Interviewer: A loop methionine sits at the centre of this site, on an alpha/beta hydrolase family protein from Eubacteriales. The binder is an antibody Fv, numbered sequentially along each chain.

The target sequence: MLFQTYGDRRNPAVLFFHAMGVTGASSEPIARYLQDRYFCILPTSTVYCEGQKYVSKADEVRQVEEYLKSQGVERLELVAASSIGADLAMAFLTGTKLPFIRK

The starting design: VH: EVQLVQSGAEVKKPGSSVKVSCKASGGSLYKYYISWVRQAPGQGLEWMGGIVLIFEFTNYAQKFQGRVTITADESTSTAYMELSSLRSEDTAVYYCARATLQDLALDIWGQGTLVTVSS VL: NFMLTQPHSVSESPGKTVTISCTRSSGIPDIFYVYWYQQRPGSAPTTVIYRNDKRPSGVPDRFSGSIDSSSNSASLTISGLKTEDEADYYCQSIDHINNYFVFGGGTKLTVL

Folding the sequences together gives this model.
């Protein structure tokens, strides 16, 4: 899974799940608008990553959680998603141990 | 070479249902978006919905929500579209088409299935 | 949701160039990817352009596509027209928020 980020990682974190046929970069315009106040995290599903294999929604969620931990993110201010990304976001929200998530 | 082979033409009465099959020969459906598009006589292309098995995801055009059901069977590489509560306005050629998830180009089309709804 | 508007018909002589327009109705800014399909009578559609300007293998280079983001429009250009190009042409785009496929109404190209 590939991650693009915008903003200072000490700011409140926001997470974007992209739609079918696009990558995490599809949220770049919004992330650049928000980057002065937020740490924007834009994952790209393994389906769209060269040399990676999609296994399951649970595995995608696990990779996102591992990345958040590696970046010191212990809390999310917002999770934004569209279409198929909303399905992945719901799997993330129901399986995550993060203490606070606002949609 | 991958081909999409659809089930044969059907004549249906108003109020009944039709289920059209779409079999992928020489390939799998698992990593692809399978779209269903219809064309009434003398009319344009109208998107109905689609399915992608790897994501366990289906979506439907608002016009058909509640009347259309799209399913697929990976073991037989076959997708299905079922349209219920048929009306004469549903008389059309029904196509399945395949796209990669990367570009979503409908690059392979089935031959079409004529469904005629007559009283 | 948005709509795609195409002219009902266009015509041009063999050897000339034709451009078919496709205009997206206004809405929230979204990625604008346009696909073009050719359909001859009695046949399934075939893709001639994908992702705005890309040609599938086997499509002649006299077929080209472009977009103009400032006007929410796309164009299919066919140069060196041949009588075999006479067909219906559909533009299609995607509402990436809902992953809805949206087709234009189609354009009948006549080559005289």
């Amino acid at each position: 899974m590939l991650f693009q980020t915008y903003g200072d990682r000490r700011n409140p974190a926001v997470l974007f799940f992209h739609a079918m046929g696009v990558t995490g970069a599809s949220s770049e315009p919004i992330a650049r608008y928000l980057q002065d106040r937020y740490f924007c995290i834009l994952p790209t599903s393994t389906v769209y990553c060269e040399g990676q294999k999609y296994v399951s929604k649970a595995d995608e969620v696990r990779q996102v959680e591992e990345y958040l931990k590696s970046q010191g993110v212990e809390r999310l201010e917002l999770v934004a998603a569209s279409s198929i990304g909303a399905d992945l976001a719901m799997a993330f929200l129901t399986g995550t141990k993060l203490p606070f998530i606002r949609k | 070479e991958v081909q999409l082979v659809q089930s044969g033409a059907e004549v249906k009465k108003p109020g009944s249902s039709v289920k059209v099959s779409c079999k992928a020969s020489g390939g799998s459906l698992y990593k692809y978006y399978i779209s269903w598009v219809r064309q009434a006589p003398g009319q344009g292309l109208e998107w109905m919905g689609g399915i992608v098995l790897i994501f366990e995801f289906t979506n439907y055009a608002q016009k058909f929500q509640g009347r259309v059901t799209i399913t697929a069977d990976e073991s037989t590489s076959t997708a299905y579209m079922e349209l219920s509560s048929l009306r004469s306005e549903d008389t059309a050629v029904y196509y399945c088409a395949r796209a990669t998830l990367q570009d979503l180009a409908l690059d392979i089309w089935g031959q079409g299935t004529l469904v005629t709804v007559s009283s | 949701n948005f709509m795609l508007t195409q002219p009902h018909s266009v015509s041009e002589s063999p050897g000339k160039t034709v451009t078919i327009s496709c205009t997206r109705s206004s809405g929230i800014p979204d990625i604008f990817y346009v696909y073009w399909y050719q359909q001859r009578p009695g046949s399934a559609p075939t893709t001639v352009i994908y992702r705005n300007d890309k040609r599938p293998s086997g499509v002649p280079d006299r077929f080209s596509g472009s977009i103009d983001s400032s006007s929410n429009s796309a164009s299919l250009t066919i140069s060196g027209l041949k009588t075999e190009d006479e067909a219906d042409y559909y533009c299609q785009s995607i509402d990436h928020i809902n992953n809805y496929f949206v087709f234009g109404g189609g354009t009948k190209l006549t080559v005289l």

How does the antibody meet that methionine?

Designer: Target Met20 lies against heavy-chain Tyr33, Leu101 and Leu104, and light-chain Asn99. All structures and binding effects here come from computation, not measurement.

Interviewer: Is the first step, light-chain R51T, beneficial, detrimental or neutral?

Designer: Neutral, by prediction. Arg51 in CDR-L2 hydrogen-bonds to the backbone of target Gly21, while threonine makes no lasting contact. Elsewhere, heavy-chain Phe57 picks up target Ser83 and light-chain Ile31 leaves target Ser26. The arginine's bond seems dispensable, and the start remains the current lead.

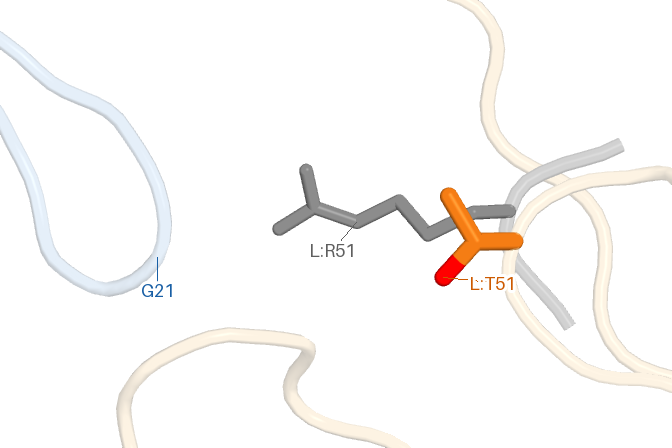
Light-chain R51T beside target Gly21, with the old side chain gray, the new one orange and the target blue. Throughout, dashed lines are the polar contacts of just the one model drawn; only those that persist from model to model count as bonds in the text.

Interviewer: Does heavy-chain L104Y bind more tightly or more loosely than the current lead?

Designer: Far more loosely, in the prediction. Leu104 in CDR-H3 rests against target Met20 and Gly21, and with tyrosine no reliable binding arrangement emerges. The space beside that loop is probably too tight for the ring.

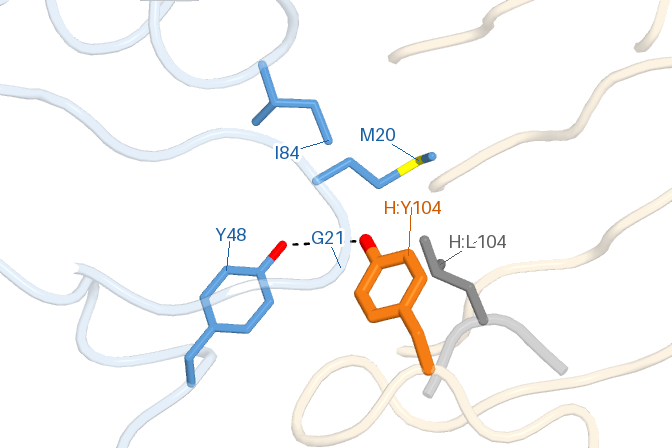
Heavy-chain L104Y with target Met20, Gly21, Tyr48 and Ile84.

Interviewer: Which way does binding move with heavy-chain L101Y?

Designer: Sharply downward, as modelled. Leu101, also in CDR-H3, nestles among target Met20, Val47 and Tyr48, and its backbone hydrogen-bonds to Tyr48. The tyrosine variant cannot be placed with confidence. I infer that this hydrophobic patch suits a compact side chain better than a long one with a polar tip.

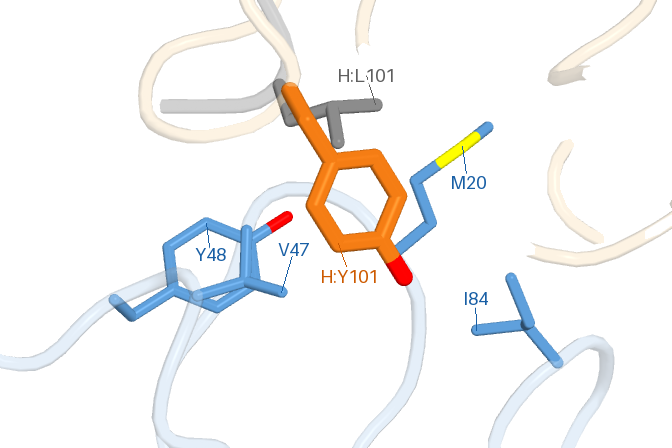
Heavy-chain L101Y with target Met20, Val47, Tyr48 and Ile84.

Interviewer: Does heavy-chain F55S outperform the current lead?

Designer: No, they are predicted to perform alike. Phe55 in CDR-H2 covers target Val47, Tyr54 and Ile84, whereas serine only grazes Lys57, Ile84 and Asp87. Light-chain Ile31 and Ile97 lose contacts too. However, heavy-chain Val52 and Phe57 reach target Ile84 and Ser83 respectively, and heavy-chain Leu101 gains a backbone bond to target Gly21. Those gains may offset the losses. Phenylalanine stays.

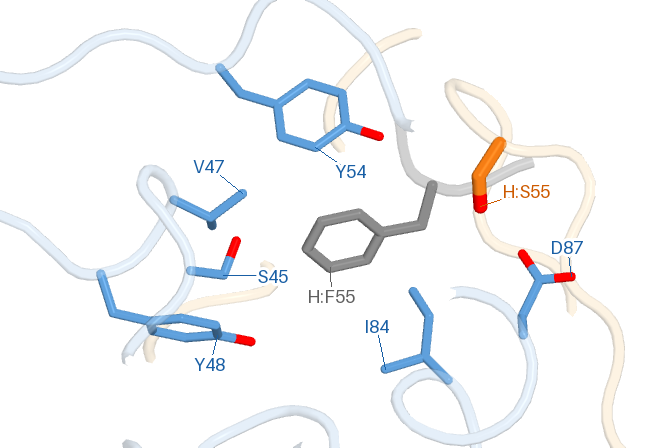
Heavy-chain F55S with target Val47, Tyr54, Ile84 and Asp87.

Interviewer: Tighter or looser after light-chain N99E?

Designer: Neither, computationally, so it is not kept. Asn99 in CDR-L3 touches target Met20 and Ser83, hydrogen-bonding to the methionine's backbone and to the serine. Glutamate gives up the Ser83 bond, but retains the rest and adds contact with target Ala19, which may be why it is tolerated.

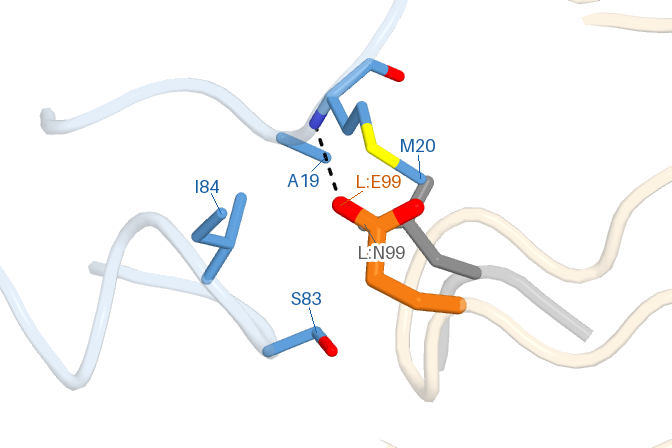
Light-chain N99E with target Ala19, Met20, Ser83 and Ile84.

Interviewer: True or false: heavy-chain V52E boosts affinity.

Designer: False; predicted affinity goes down. Val52 in CDR-H2 only brushes target Met20, and the glutamate variant has no dependable placement. Burying a charge near hydrophobic target residues is probably costly.

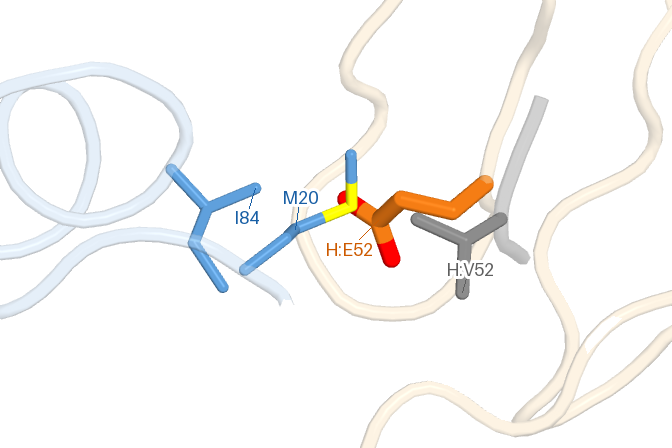
Heavy-chain V52E with target Met20 and Ile84.

Interviewer: How would you label heavy-chain Q102S?

Designer: Detrimental, by prediction. Gln102 in CDR-H3 hydrogen-bonds to the backbone of target Val47. Serine may be too short to reach it, though the variant's modelled complex is too uncertain to confirm that.

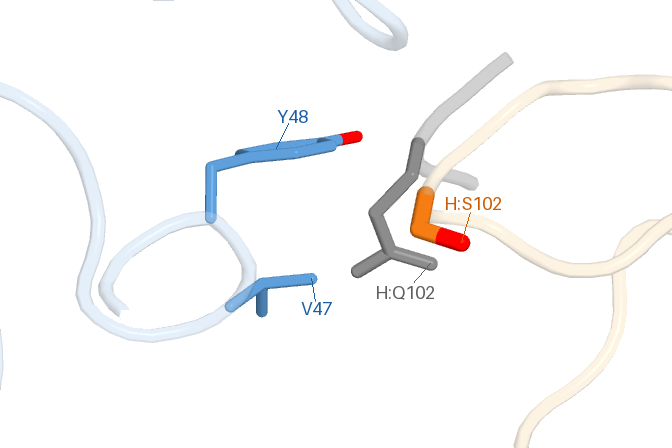
Heavy-chain Q102S with target Val47 and Tyr48.

Interviewer: Does light-chain H96F hold the target more tightly or more loosely?

Designer: More tightly, as computed, and it becomes the current lead. His96 in CDR-L3 contacts target Val22, while phenylalanine spreads across Ala19, Gly21 and Val22. A nonpolar ring plausibly matches these small nonpolar residues better. The gain comes even though light-chain Arg51 loses its bond to target Gly21.

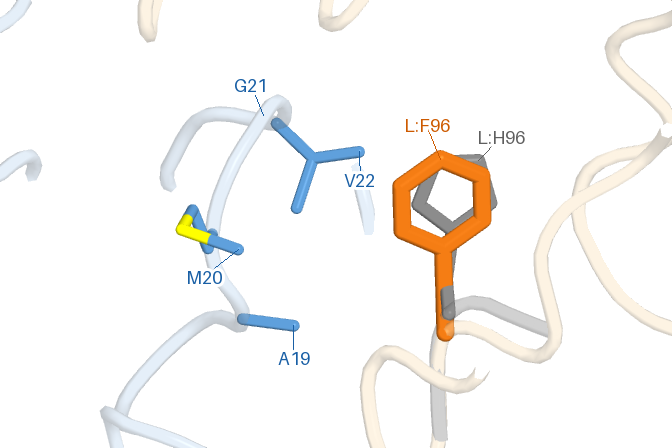
Light-chain H96F with target Ala19, Met20, Gly21 and Val22.

Interviewer: In which direction does light-chain N99L take binding?

Designer: Steeply downward, the prediction says. Leucine still touches target Met20, but loses asparagine's hydrogen bonds and its contact with Ser83. Light-chain Phe96 also slips off target Gly21. New heavy-chain contacts with Met20 and a restored light-chain Arg51 bond do not compensate. Since glutamate is tolerated here, the likely cost is leaving the Met20 backbone without a polar partner.

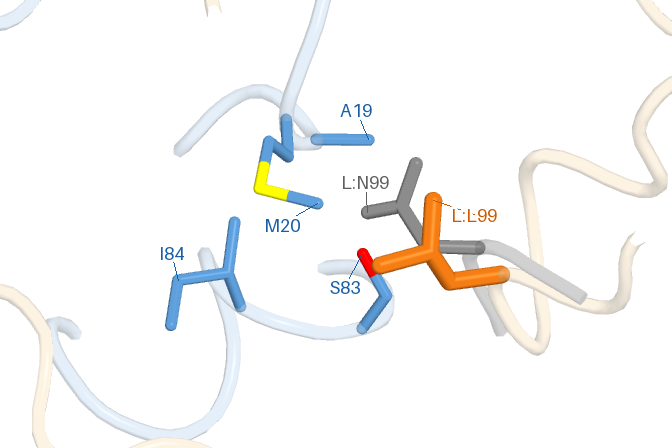
Light-chain N99L with target Ala19, Met20, Ser83 and Ile84.

Interviewer: Does light-chain N98Q do better than the current lead?

Designer: Yes, it is predicted to outperform, and it is carried forward with H96F. Asparagine and glutamine alike only skim target Ser83 from CDR-L3. Light-chain Arg51 regains its bond to target Gly21, but that bond seems unimportant in other steps, so the contacts do not really explain this gain.

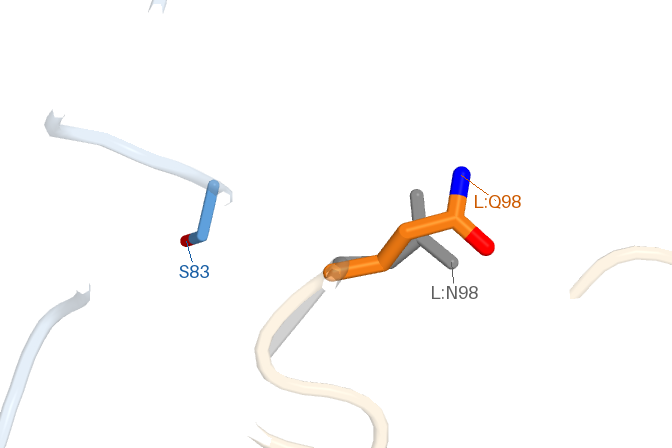
Light-chain N98Q with target Ser83.

Interviewer: Is binding tighter or looser with light-chain I97M?

Designer: Neither, really, as modelled. Ile97 in CDR-L3 makes a backbone-to-backbone hydrogen bond with target Ser83, and methionine preserves it. The current lead is unchanged.

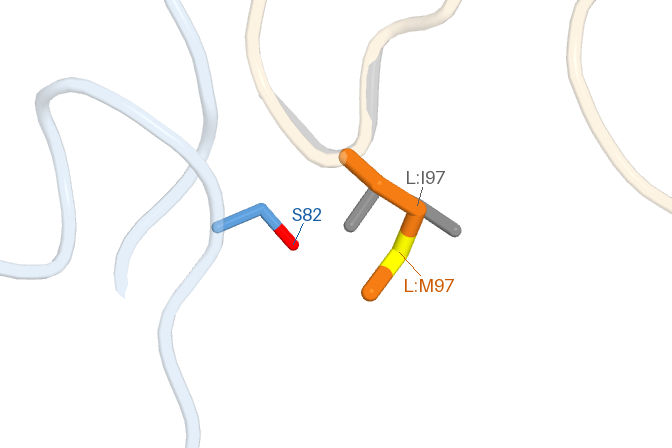
Light-chain I97M with target Ser82.

Interviewer: True or false: light-chain I97H raises affinity.

Designer: False; expected affinity stays level, and isoleucine remains. Histidine keeps the same bond to target Ser83. With such different side chains behaving alike, this position appears to work through its main chain.

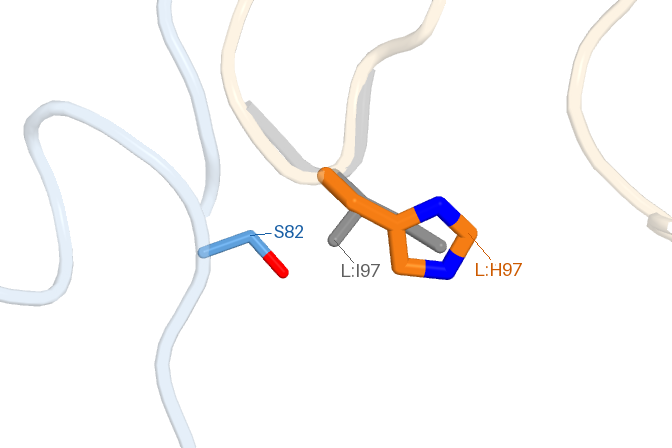
Light-chain I97H with target Ser82.

Interviewer: Beneficial, detrimental or neutral for heavy-chain Y33L?

Designer: Detrimental, as computed. Tyr33 in CDR-H1 leans on target Met20, and so does leucine, so the contacts alone do not account for the drop. Methionine sulfur often interacts favorably with aromatic rings, which may be what leucine lacks.

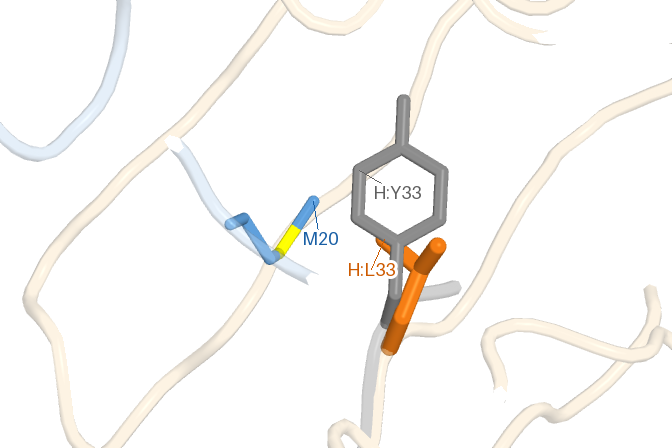
Heavy-chain Y33L with target Met20.

Interviewer: Does light-chain N99F bind more tightly or more loosely than the current lead?

Designer: Much more loosely, by prediction. Phenylalanine lies against target Met20 and Ser83 as asparagine does, but without the hydrogen bonds. Heavy-chain Phe55 and Phe57 also close on Met20. As with leucine, extra packing apparently cannot replace a bond to that backbone.

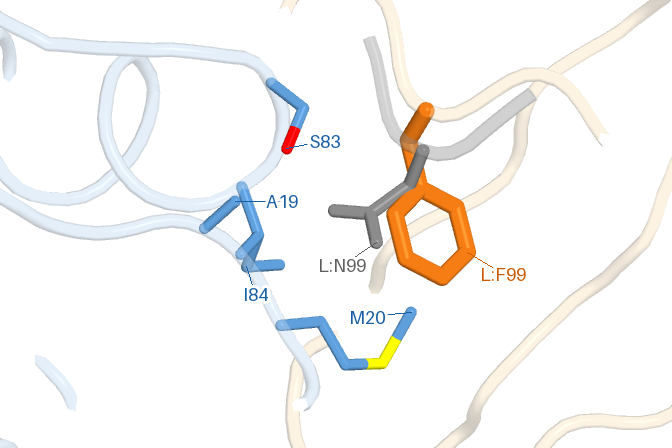
Light-chain N99F with target Ala19, Met20, Ser83 and Ile84.

Interviewer: Where does binding go with heavy-chain V52A?

Designer: Upward in the prediction, making this the current lead. Alanine, like valine, hardly reaches target Met20. But nearby heavy-chain Phe55 now settles against Met20, while heavy-chain Phe57 loses contact with target Ser83. The smaller side chain may give the Phe55 ring room to approach.

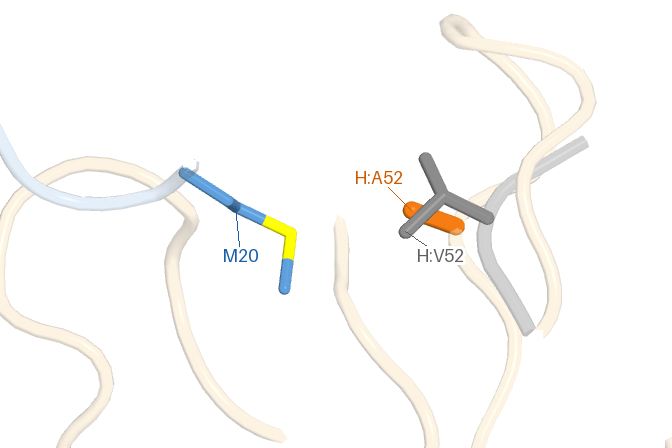
Heavy-chain V52A with target Met20.

Interviewer: Which design ranks best overall?

Designer: The one combining light-chain H96F+N98Q with heavy-chain V52A. It is predicted to bind far better than the start, and its interface is modelled with confidence.

Its sequence: VH: EVQLVQSGAEVKKPGSSVKVSCKASGGSLYKYYISWVRQAPGQGLEWMGGIALIFEFTNYAQKFQGRVTITADESTSTAYMELSSLRSEDTAVYYCARATLQDLALDIWGQGTLVTVSS VL: NFMLTQPHSVSESPGKTVTISCTRSSGIPDIFYVYWYQQRPGSAPTTVIYRNDKRPSGVPDRFSGSIDSSSNSASLTISGLKTEDEADYYCQSIDFIQNYFVFGGGTKLTVL

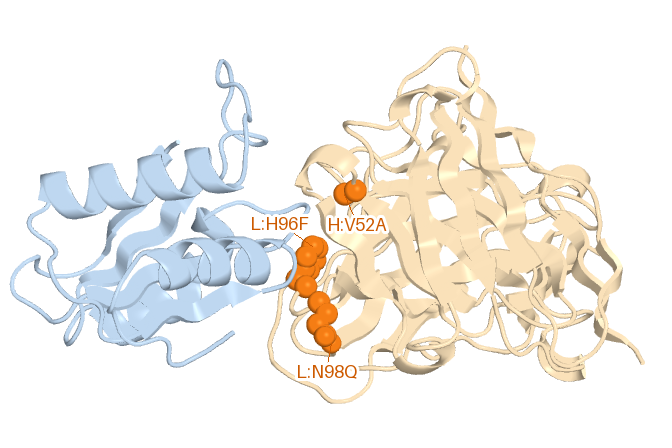
The whole final complex, with the target pale blue, the binder pale orange and the side chains that differ from the start as orange spheres.

Interviewer: What does this target want from a binder?

Designer: The predictions favor a close-fitting hydrophobic surround for target Met20, with an aromatic ring at heavy-chain 33, leucines at heavy-chain 101 and 104, and a small residue at heavy-chain 52. Next to that, they favor phenylalanine at light-chain 96, against target Ala19 and Val22.

They also favor polar partners for the target's loop backbones: asparagine or glutamate at light-chain 99 for Met20, and glutamine at heavy-chain 102 for Val47. Glutamine is preferred at light-chain 98, for unclear reasons. Light-chain 51 and 97 and heavy-chain 55 tolerate the replacements tried.

The predictions argue against tyrosine in place of either CDR-H3 leucine, leucine at heavy-chain 33, a negative charge at heavy-chain 52, a short side chain at heavy-chain 102, and a purely hydrophobic one at light-chain 99.